# Reshaping a minibinder for an EthD domain, swap by swap

The target was an EthD domain-containing protein from Actinomycetes, possibly just one domain of the full protein. Its binding site combined a largely hydrophobic helical surface with neighboring beta strands.

Target sequence: MVYQLTALYHHPDDVAAFEKHYTETHVPLTLALPGIRSLDVQRLGPGLDGSEPAYHQVVTLTFDSAEAVAQALATPAGETVLADIPNAAPNGVEILAGEVRSHL

The starting minibinder, 88 residues long: NDDNDDDDERLARIAMRAVRPLFEILARRGNLAKIELIAPVVDVSIEKFGPAGAAERIVRLVRFILSGDPEILRAFDELYERAARELQ

The predicted pose of the binder on its target:
Amino acid sequence: MVYQLTALYHHPDDVAAFEKHYTETHVPLTLALPGIRSLDVQRLGPGLDGSEPAYHQVVTLTFDSAEAVAQALATPAGETVLADIPNAAPNGVEILAGEVRSHL
Amino acid sequence: NDDNDDDDERLARIAMRAVRPLFEILARRGNLAKIELIAPVVDVSIEKFGPAGAAERIVRLVRFILSGDPEILRAFDELYERAARELQ
Repeated sequence: MVYQLTALYHHPDDVAAFEKHYTETHVPLTLALPGIRSLDVQRLGPGLDGSEPAYHQVVTLTFDSAEAVAQALATPAGETVLADIPNAAPNGVEILAGEVRSHL
Repeated sequence: NDDNDDDDERLARIAMRAVRPLFEILARRGNLAKIELIAPVVDVSIEKFGPAGAAERIVRLVRFILSGDPEILRAFDELYERAARELQ
């Protein structure tokens, strides 16, 4: 059973600086988490009604279980990711979590 | 040092005392996914780092997991402060 963290990034004040730091620093730190199976970044565009999206991007991390997430966060790599969050999400990030049920 | 060991174990008890009512808040709001993540975060942290190393890690990780809900985050901070006073 797969487990996912979903990170909803609030709009940054400086998009170019955000994209540079996120891509060049935060992504490599996150990929170093032990047990991470995938990291997917969805850059949000306008809604189907043309409205501005509520978040800048939605990021999904996939692990084997909630236990695997807990193990990853309790490592030096996990501490490094957490320490970088204020740099990567200057206006904040919201975390959702849960088991994944695939219908394929 | 005995004094450090007692302080470290007290900090772990404070963190655990604060986490228990946090689970009730999350359950009432239907946020079982965060309960399912916080519980093993606590257990793994204690197993890996002992009570001394775990207490501050647990608080930091819980605050991270709650970062998207300021009302619950504030409630957790209040629970932690209350637990600290009770275990003085």

All structures and outcomes here were computed, and none was verified by measurement.

In the starting model, the binder's second helix lay along the target's Ala66, Val69, Ala70, Gln71 and Ala74, while its third helix met the target's Leu73, Glu79, Leu82, Ile85 and Ile95. Hydrogen bonds reached the target's strands at Tyr3, Val93 and Ile95. A script made each mutant from the best design so far, called the reference.

## Lysine 34 to proline

The first mutant changed lysine 34 to proline, and it was predicted to be a far looser binder than the reference. In the binder's second helix, Lys34 had donated a hydrogen bond to the backbone of the target's Ile95. Proline cannot donate that bond and tends to disrupt helices, either of which could explain why the mutant had no reliable placement on the target. Lysine stayed.

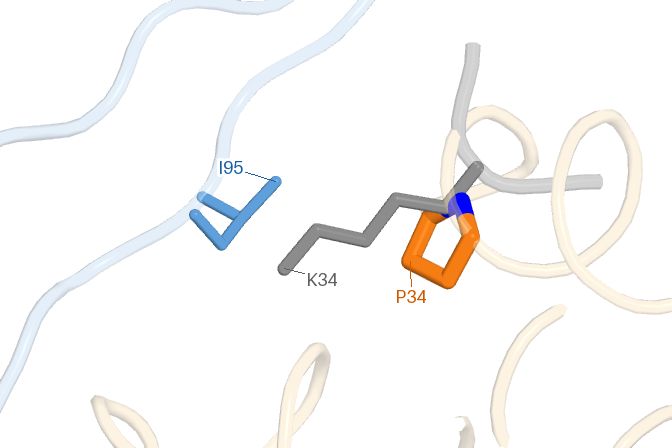
Lysine 34 to proline beside the target's Ile95, with the old side chain in gray, the new one in orange and the target in blue. Dashes in these pictures mark polar contacts in a single prediction; a bond that most other predictions lack is treated as absent in the text.

## Phenylalanine 64 to tyrosine and serine 67 to isoleucine

Swapping phenylalanine 64 to tyrosine and serine 67 to isoleucine greatly loosened the modelled grip. Phe64, in the binder's third helix, had nestled against the target's Leu82, Ile85 and Ile95. Ser67, in the following loop, had hydrogen-bonded to the backbone of the target's Val93.

No convincing complex emerged, and both swaps were dropped. Pushing a hydroxyl into a greasy patch may have hurt, as may removing one from the loop, but the pair could not be disentangled.

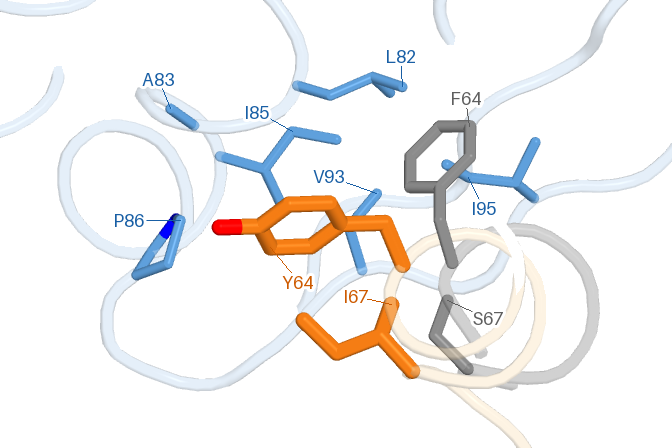
Phenylalanine 64 to tyrosine and serine 67 to isoleucine, near the target's Leu82, Ile85, Val93 and Ile95.

## Lysine 48 to arginine

With lysine 48 changed to arginine, the design was expected to bind about equally well. The lysine, in the second helix, had rested against the target's Ala74. Arginine kept that contact and added hydrogen bonds to the target's Gln71 and the Ala74 backbone. Such bonds compete with water, which may be why they brought no clear benefit. The reference stood.

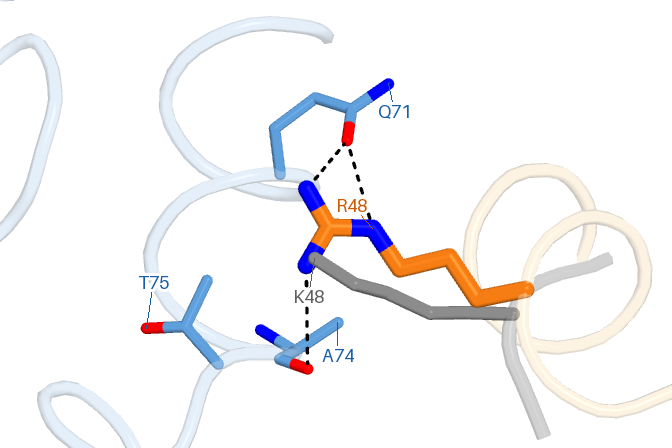
Lysine 48 to arginine, with the target's Gln71, Ala74 and Thr75.

## Leucine 61 to isoleucine

The computed effect of changing leucine 61 to isoleucine was improved binding. From the third helix, leucine had touched the target's Leu73 and Leu82, whereas isoleucine kept only Leu73. The contacts alone did not explain the gain, though isoleucine branches closer to the backbone and may have fitted the space more comfortably. This mutant became the reference.

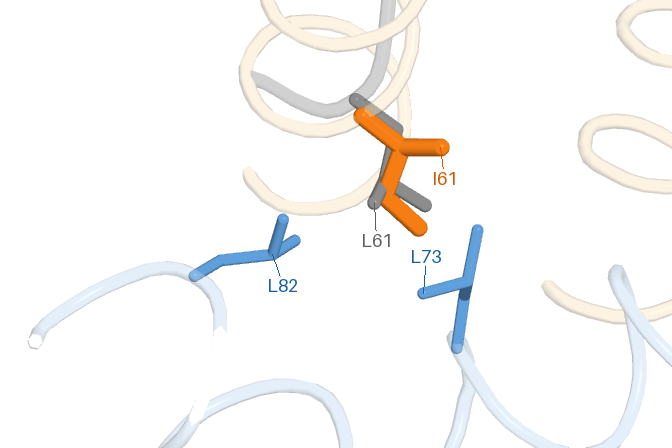
Leucine 61 to isoleucine, with the target's Leu73 and Leu82.

## Proline 51 to leucine

Next came proline 51 to leucine, which gave a binder predicted to be about as tight as the reference. Neither side chain made lasting contact with the target from this spot in the third helix, consistent with a position outside the interface. The swap was not kept.

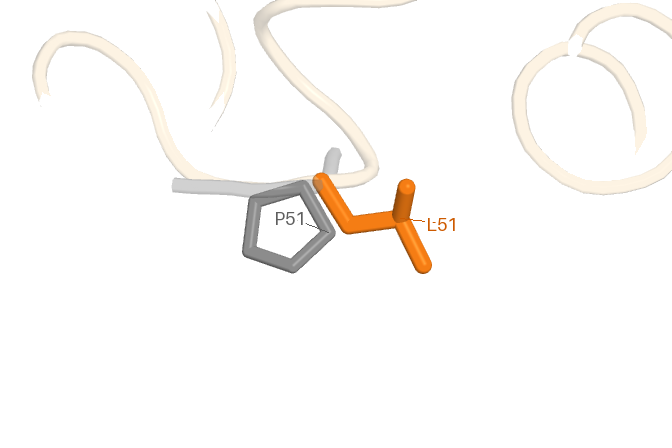
Proline 51 to leucine, with no target residue near enough to draw.

## Serine 45 to threonine

Changing serine 45 to threonine improved the modelled grip. Both residues only grazed the target's Ala74 from the second helix, and the differences appeared elsewhere. The binder's Lys34 regained its hydrogen bond to the target's Ile95 backbone, present at the start but missing from the reference. The binder's Lys48 also bonded to the backbones of the target's Gln71 and Ala74.

Threonine's extra methyl group may have subtly adjusted how the helix sat. The swap was carried forward alongside Ile61.

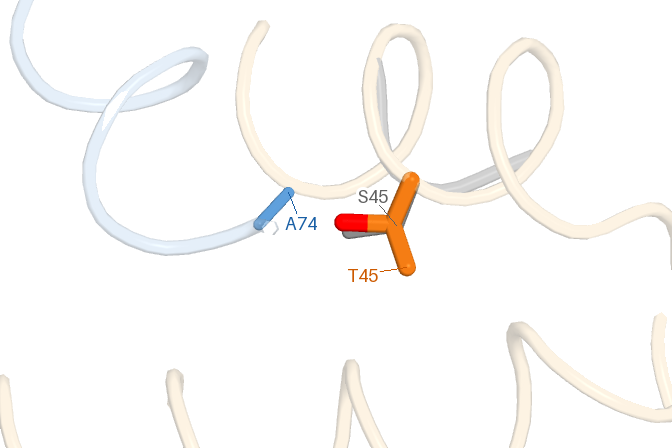
Serine 45 to threonine, beside the target's Ala74.

## Valine 41 to phenylalanine

When valine 41 was changed to phenylalanine, predicted binding became far worse. Valine had sat against the target's Ala70, and the aromatic ring reached Leu73 and Ala74 as well. Along the same binder helix, however, Val44 lost touch with the target's Ala70, and Lys34 and Lys48 lost their bonds to the target backbone at Ile95 and Gln71, respectively. The bulky ring probably propped the helix away from its seat. Valine stayed.

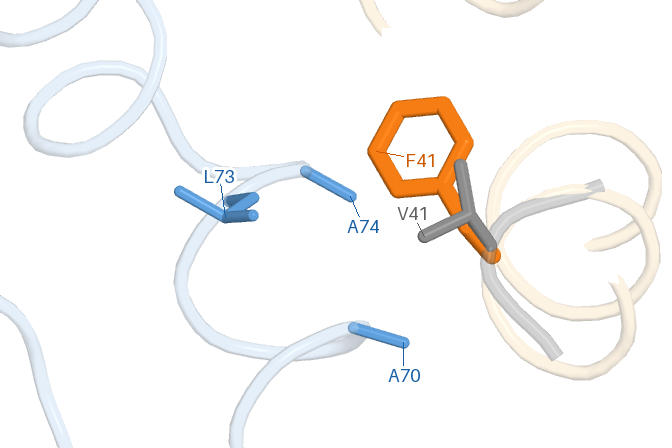
Valine 41 to phenylalanine, with the target's Ala70, Leu73 and Ala74.

## Glycine 68 to methionine

The effect of swapping glycine 68 to methionine was a large drop in computed binding. In the loop after the binder's third helix, glycine had only brushed the target's Val93 and Glu94. Methionine lay against the target's Glu94 and Ile95, but the binder lost its hydrogen bonds from Lys34 to Ile95 and from Lys48 to Gln71. Making room for a side chain may have shifted the whole binder, and the swap was discarded.

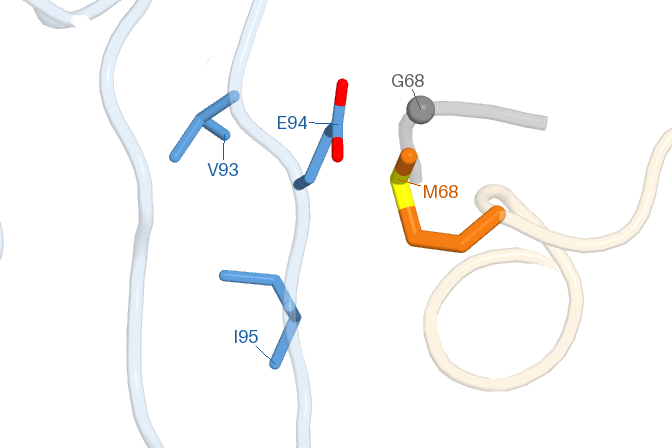
Glycine 68 to methionine, with the target's Val93, Glu94 and Ile95.

## Glycine 68 to lysine

Another mutant took glycine 68 to lysine, and it was predicted to be a far looser binder than the reference. A positive charge near the target's Glu94 might look attractive, yet glycine's light touch on the strand gave way to no dependable bound arrangement at all. As with methionine, the loop may have lacked room, or needed a backbone shape that glycine adopts most easily. The reference was unchanged.

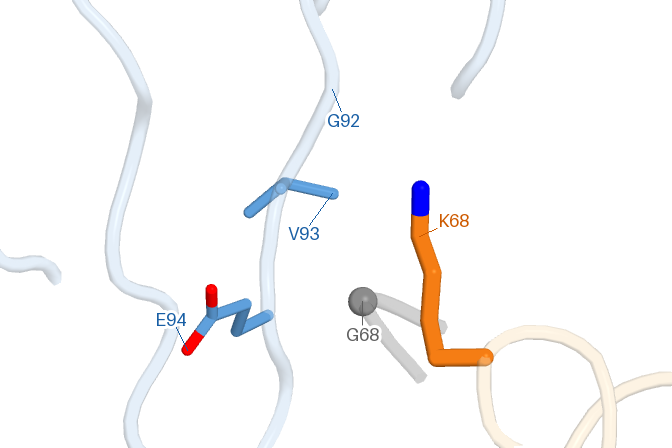
Glycine 68 to lysine, with the target's Gly92, Val93 and Glu94.

## Proline 40 to alanine and phenylalanine 49 to tyrosine

Swapping proline 40 to alanine and phenylalanine 49 to tyrosine, both in the second helix, strengthened the predicted grip. Alanine, like proline, only skimmed the target's Ala66, Glu67 and Ala70. Tyrosine preserved the ring's contact with the target's Ala74 and added a hydrogen bond to its backbone. Meanwhile, the binder's Glu36 settled against the target's Ala66, and its Lys48 gave up bonding to the target's Gln71 and Ala74.

Alanine may have steadied the helix, and the tyrosine hydroxyl may have anchored it, but neither was tested alone. Both entered the reference.

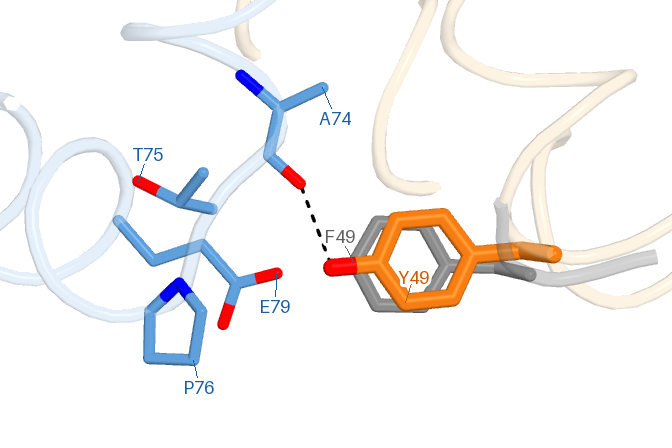
Phenylalanine 49 to tyrosine, with the target's Ala74, Thr75, Pro76 and Glu79.

## Glycine 68 to histidine

With glycine 68 changed to histidine, the design was expected to bind worse. Glycine had made only glancing contact with the target's Glu94, while histidine leaned on both Glu94 and Leu96. The setback was milder than with methionine or lysine, but losses with such different side chains suggested that this loop relied on glycine's small size or flexibility. Glycine was retained.

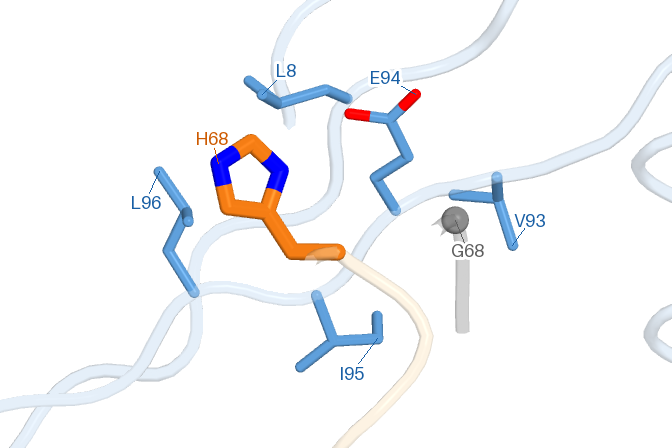
Glycine 68 to histidine, near the target's Val93, Glu94, Ile95 and Leu96.

## Asparagine 4 to serine

Changing asparagine 4 to serine had little effect on computed binding. This position lay in the binder's first helix, where neither small polar residue engaged the target consistently. The reference kept its asparagine.

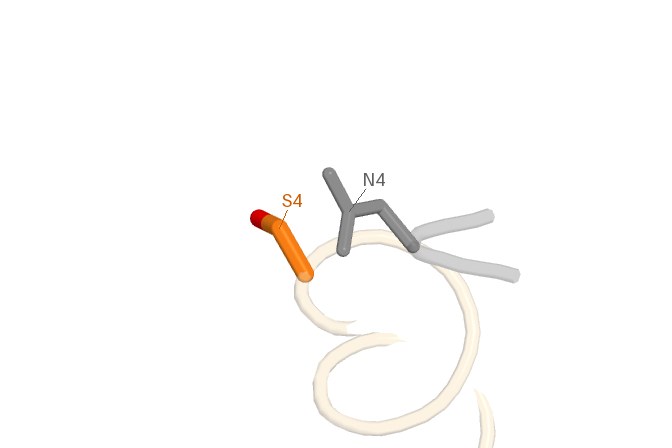
Asparagine 4 to serine, with no target residue close enough to show.

## Alanine 33 to arginine

The swap of alanine 33 to arginine produced a binder predicted to be looser than the reference. This second-helix residue hydrogen-bonded to the target's Tyr3 through its own backbone, and arginine kept that bond while reaching the target's Ala97 and Gly98. The contacts offered no clear cause, though confining a long, charged side chain could have cost more than it returned. Alanine stayed.

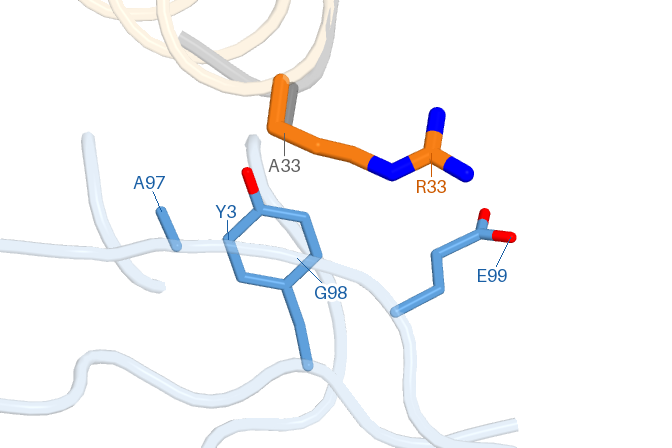
Alanine 33 to arginine, with the target's Tyr3, Ala97, Gly98 and Glu99.

## Leucine 37 to glutamate

Converting leucine 37 to glutamate severely weakened the modelled grip. From the second helix, leucine had covered the target's Ala66 and Val69, and with glutamate the binder could not be placed with any certainty. The likely reason was that this nonpolar patch could not compensate a carboxylate for leaving water. The swap was dropped.

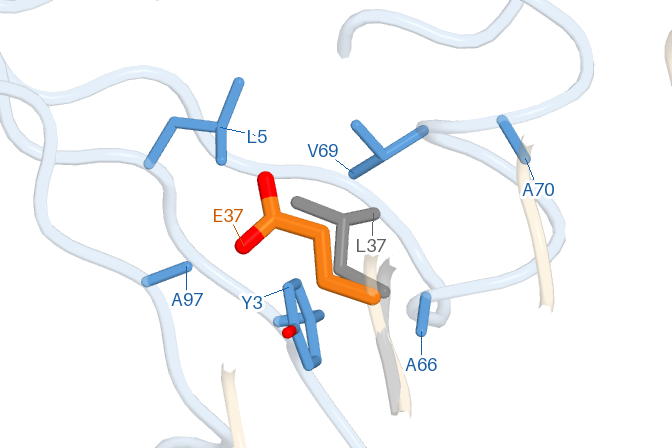
Leucine 37 to glutamate, overlaid on the earlier design's pose, near the target's Tyr3, Leu5, Ala66 and Val69.

## Lysine 34 to arginine and valine 41 to asparagine

When lysine 34 went to arginine and valine 41 to asparagine, predicted binding became far worse. Arginine still bonded to the target's Ile95 backbone, asparagine still met the target's Ala70, and the binder's Lys48 even recovered its bond to the target's Ala74 backbone.

Those contacts did not account for the loss. A polar amide against Ala70 was one plausible cost, but the bulkier arginine could not be ruled out. Neither swap was kept.

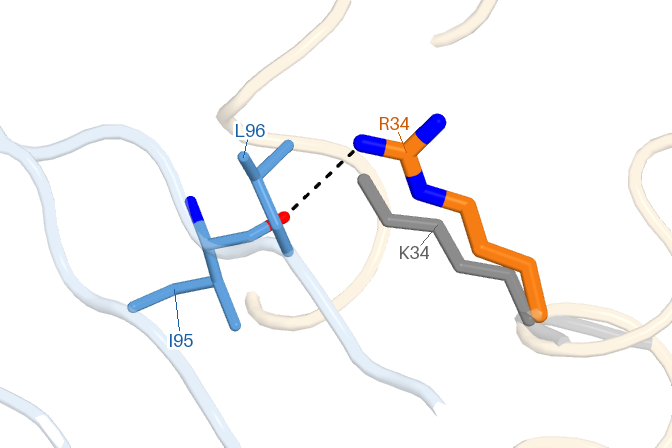
Lysine 34 to arginine, with the target's Ile95 and Leu96.

## Phenylalanine 64 to methionine

The computed effect of changing phenylalanine 64 to methionine was sharply reduced binding. In the reference, the ring spanned the target's Leu73, Leu82, Ile85 and Ile95. Methionine lost Ile85 while keeping the others. Hydrophobicity alone was apparently not enough, and a broad, rigid ring probably filled this patch better than a flexible chain. Phenylalanine stayed.

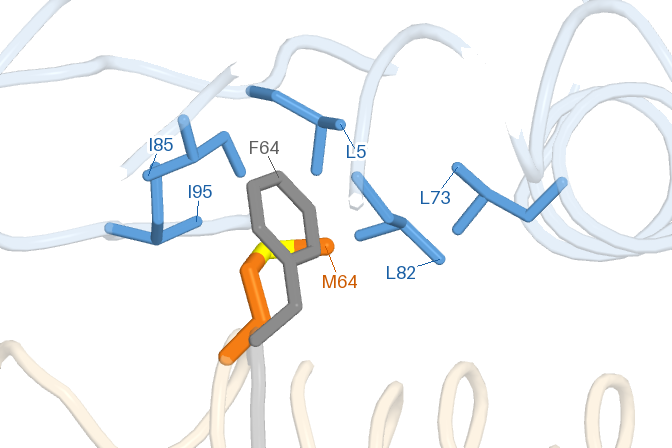
Phenylalanine 64 to methionine, with the target's Leu5, Leu73, Leu82, Ile85 and Ile95.

## Valine 44 to isoleucine and isoleucine 65 to valine

This mutant paired valine 44 to isoleucine with isoleucine 65 to valine, and was predicted to bind about as tightly as the reference. In the second helix, Ile44 kept valine's contacts with the target's Ala70 and Gln71 and extended to Glu67, which the binder's Ala40 now also pressed against. In the third helix, position 65 only grazed the target's Ile95 either way. The swaps may have been individually neutral or may have offset each other, and neither was carried forward.

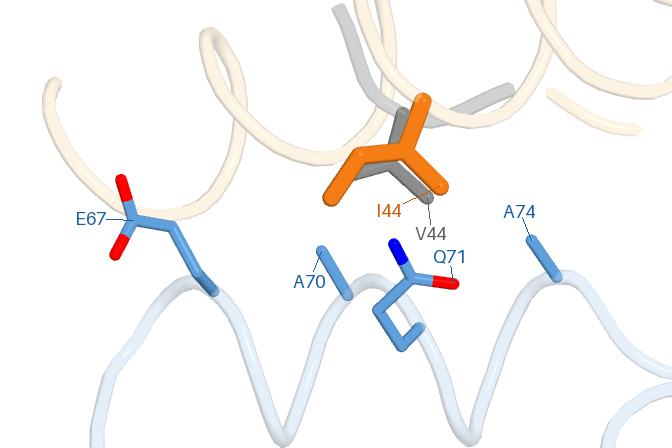
Valine 44 to isoleucine, with the target's Glu67, Ala70, Gln71 and Ala74.

## The final design

The best design combined leucine 61 to isoleucine, serine 45 to threonine, proline 40 to alanine and phenylalanine 49 to tyrosine. It was predicted to bind far better than the starting design, with a confidently modelled interface.

Final sequence: NDDNDDDDERLARIAMRAVRPLFEILARRGNLAKIELIAAVVDVTIEKYGPAGAAERIVRIVRFILSGDPEILRAFDELYERAARELQ

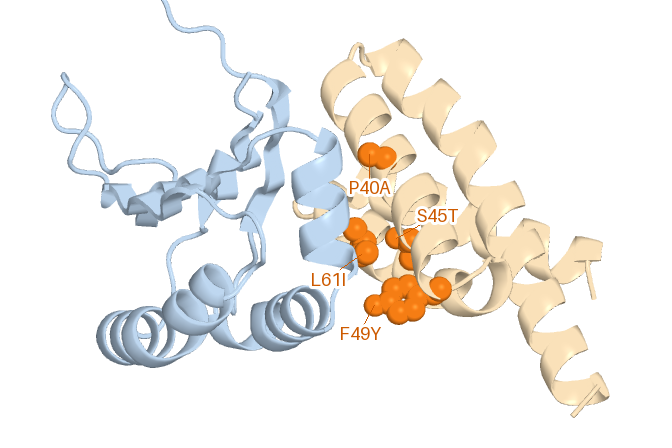
The final complex, with the target in pale blue, the binder in pale orange and the side chains that differ from the start as orange spheres.

## What this target wants from a binder

The predictions favored closely fitted hydrophobic side chains. On the binder's third helix, that meant Phe64 across the target's Leu73, Leu82, Ile85 and Ile95, with Ile61 against Leu73. On the second helix, it meant Leu37 over the target's Ala66 and Val69, and a compact Val41 against its Ala70. Valine or isoleucine appeared acceptable at binder position 44. At the margins, the models preferred Thr45, and Ala40 together with Tyr49.

Polar contacts framed this core. The binder's Ala33 backbone bonded to the target's Tyr3, while its Lys34 and Tyr49 bonded to the target backbone at Ile95 and Ala74. The binder's Arg57 formed a salt bridge with the target's Glu79, although no mutant tested its importance.

The predictions argued against proline at binder position 34, a negative charge at 37, a bulky ring at 41, methionine at 64, arginine at 33 and every replacement tried for Gly68. Several of those swaps added local contacts and still lowered predicted binding, so the models favored side chains that fitted the available space over those that simply touched more of the target.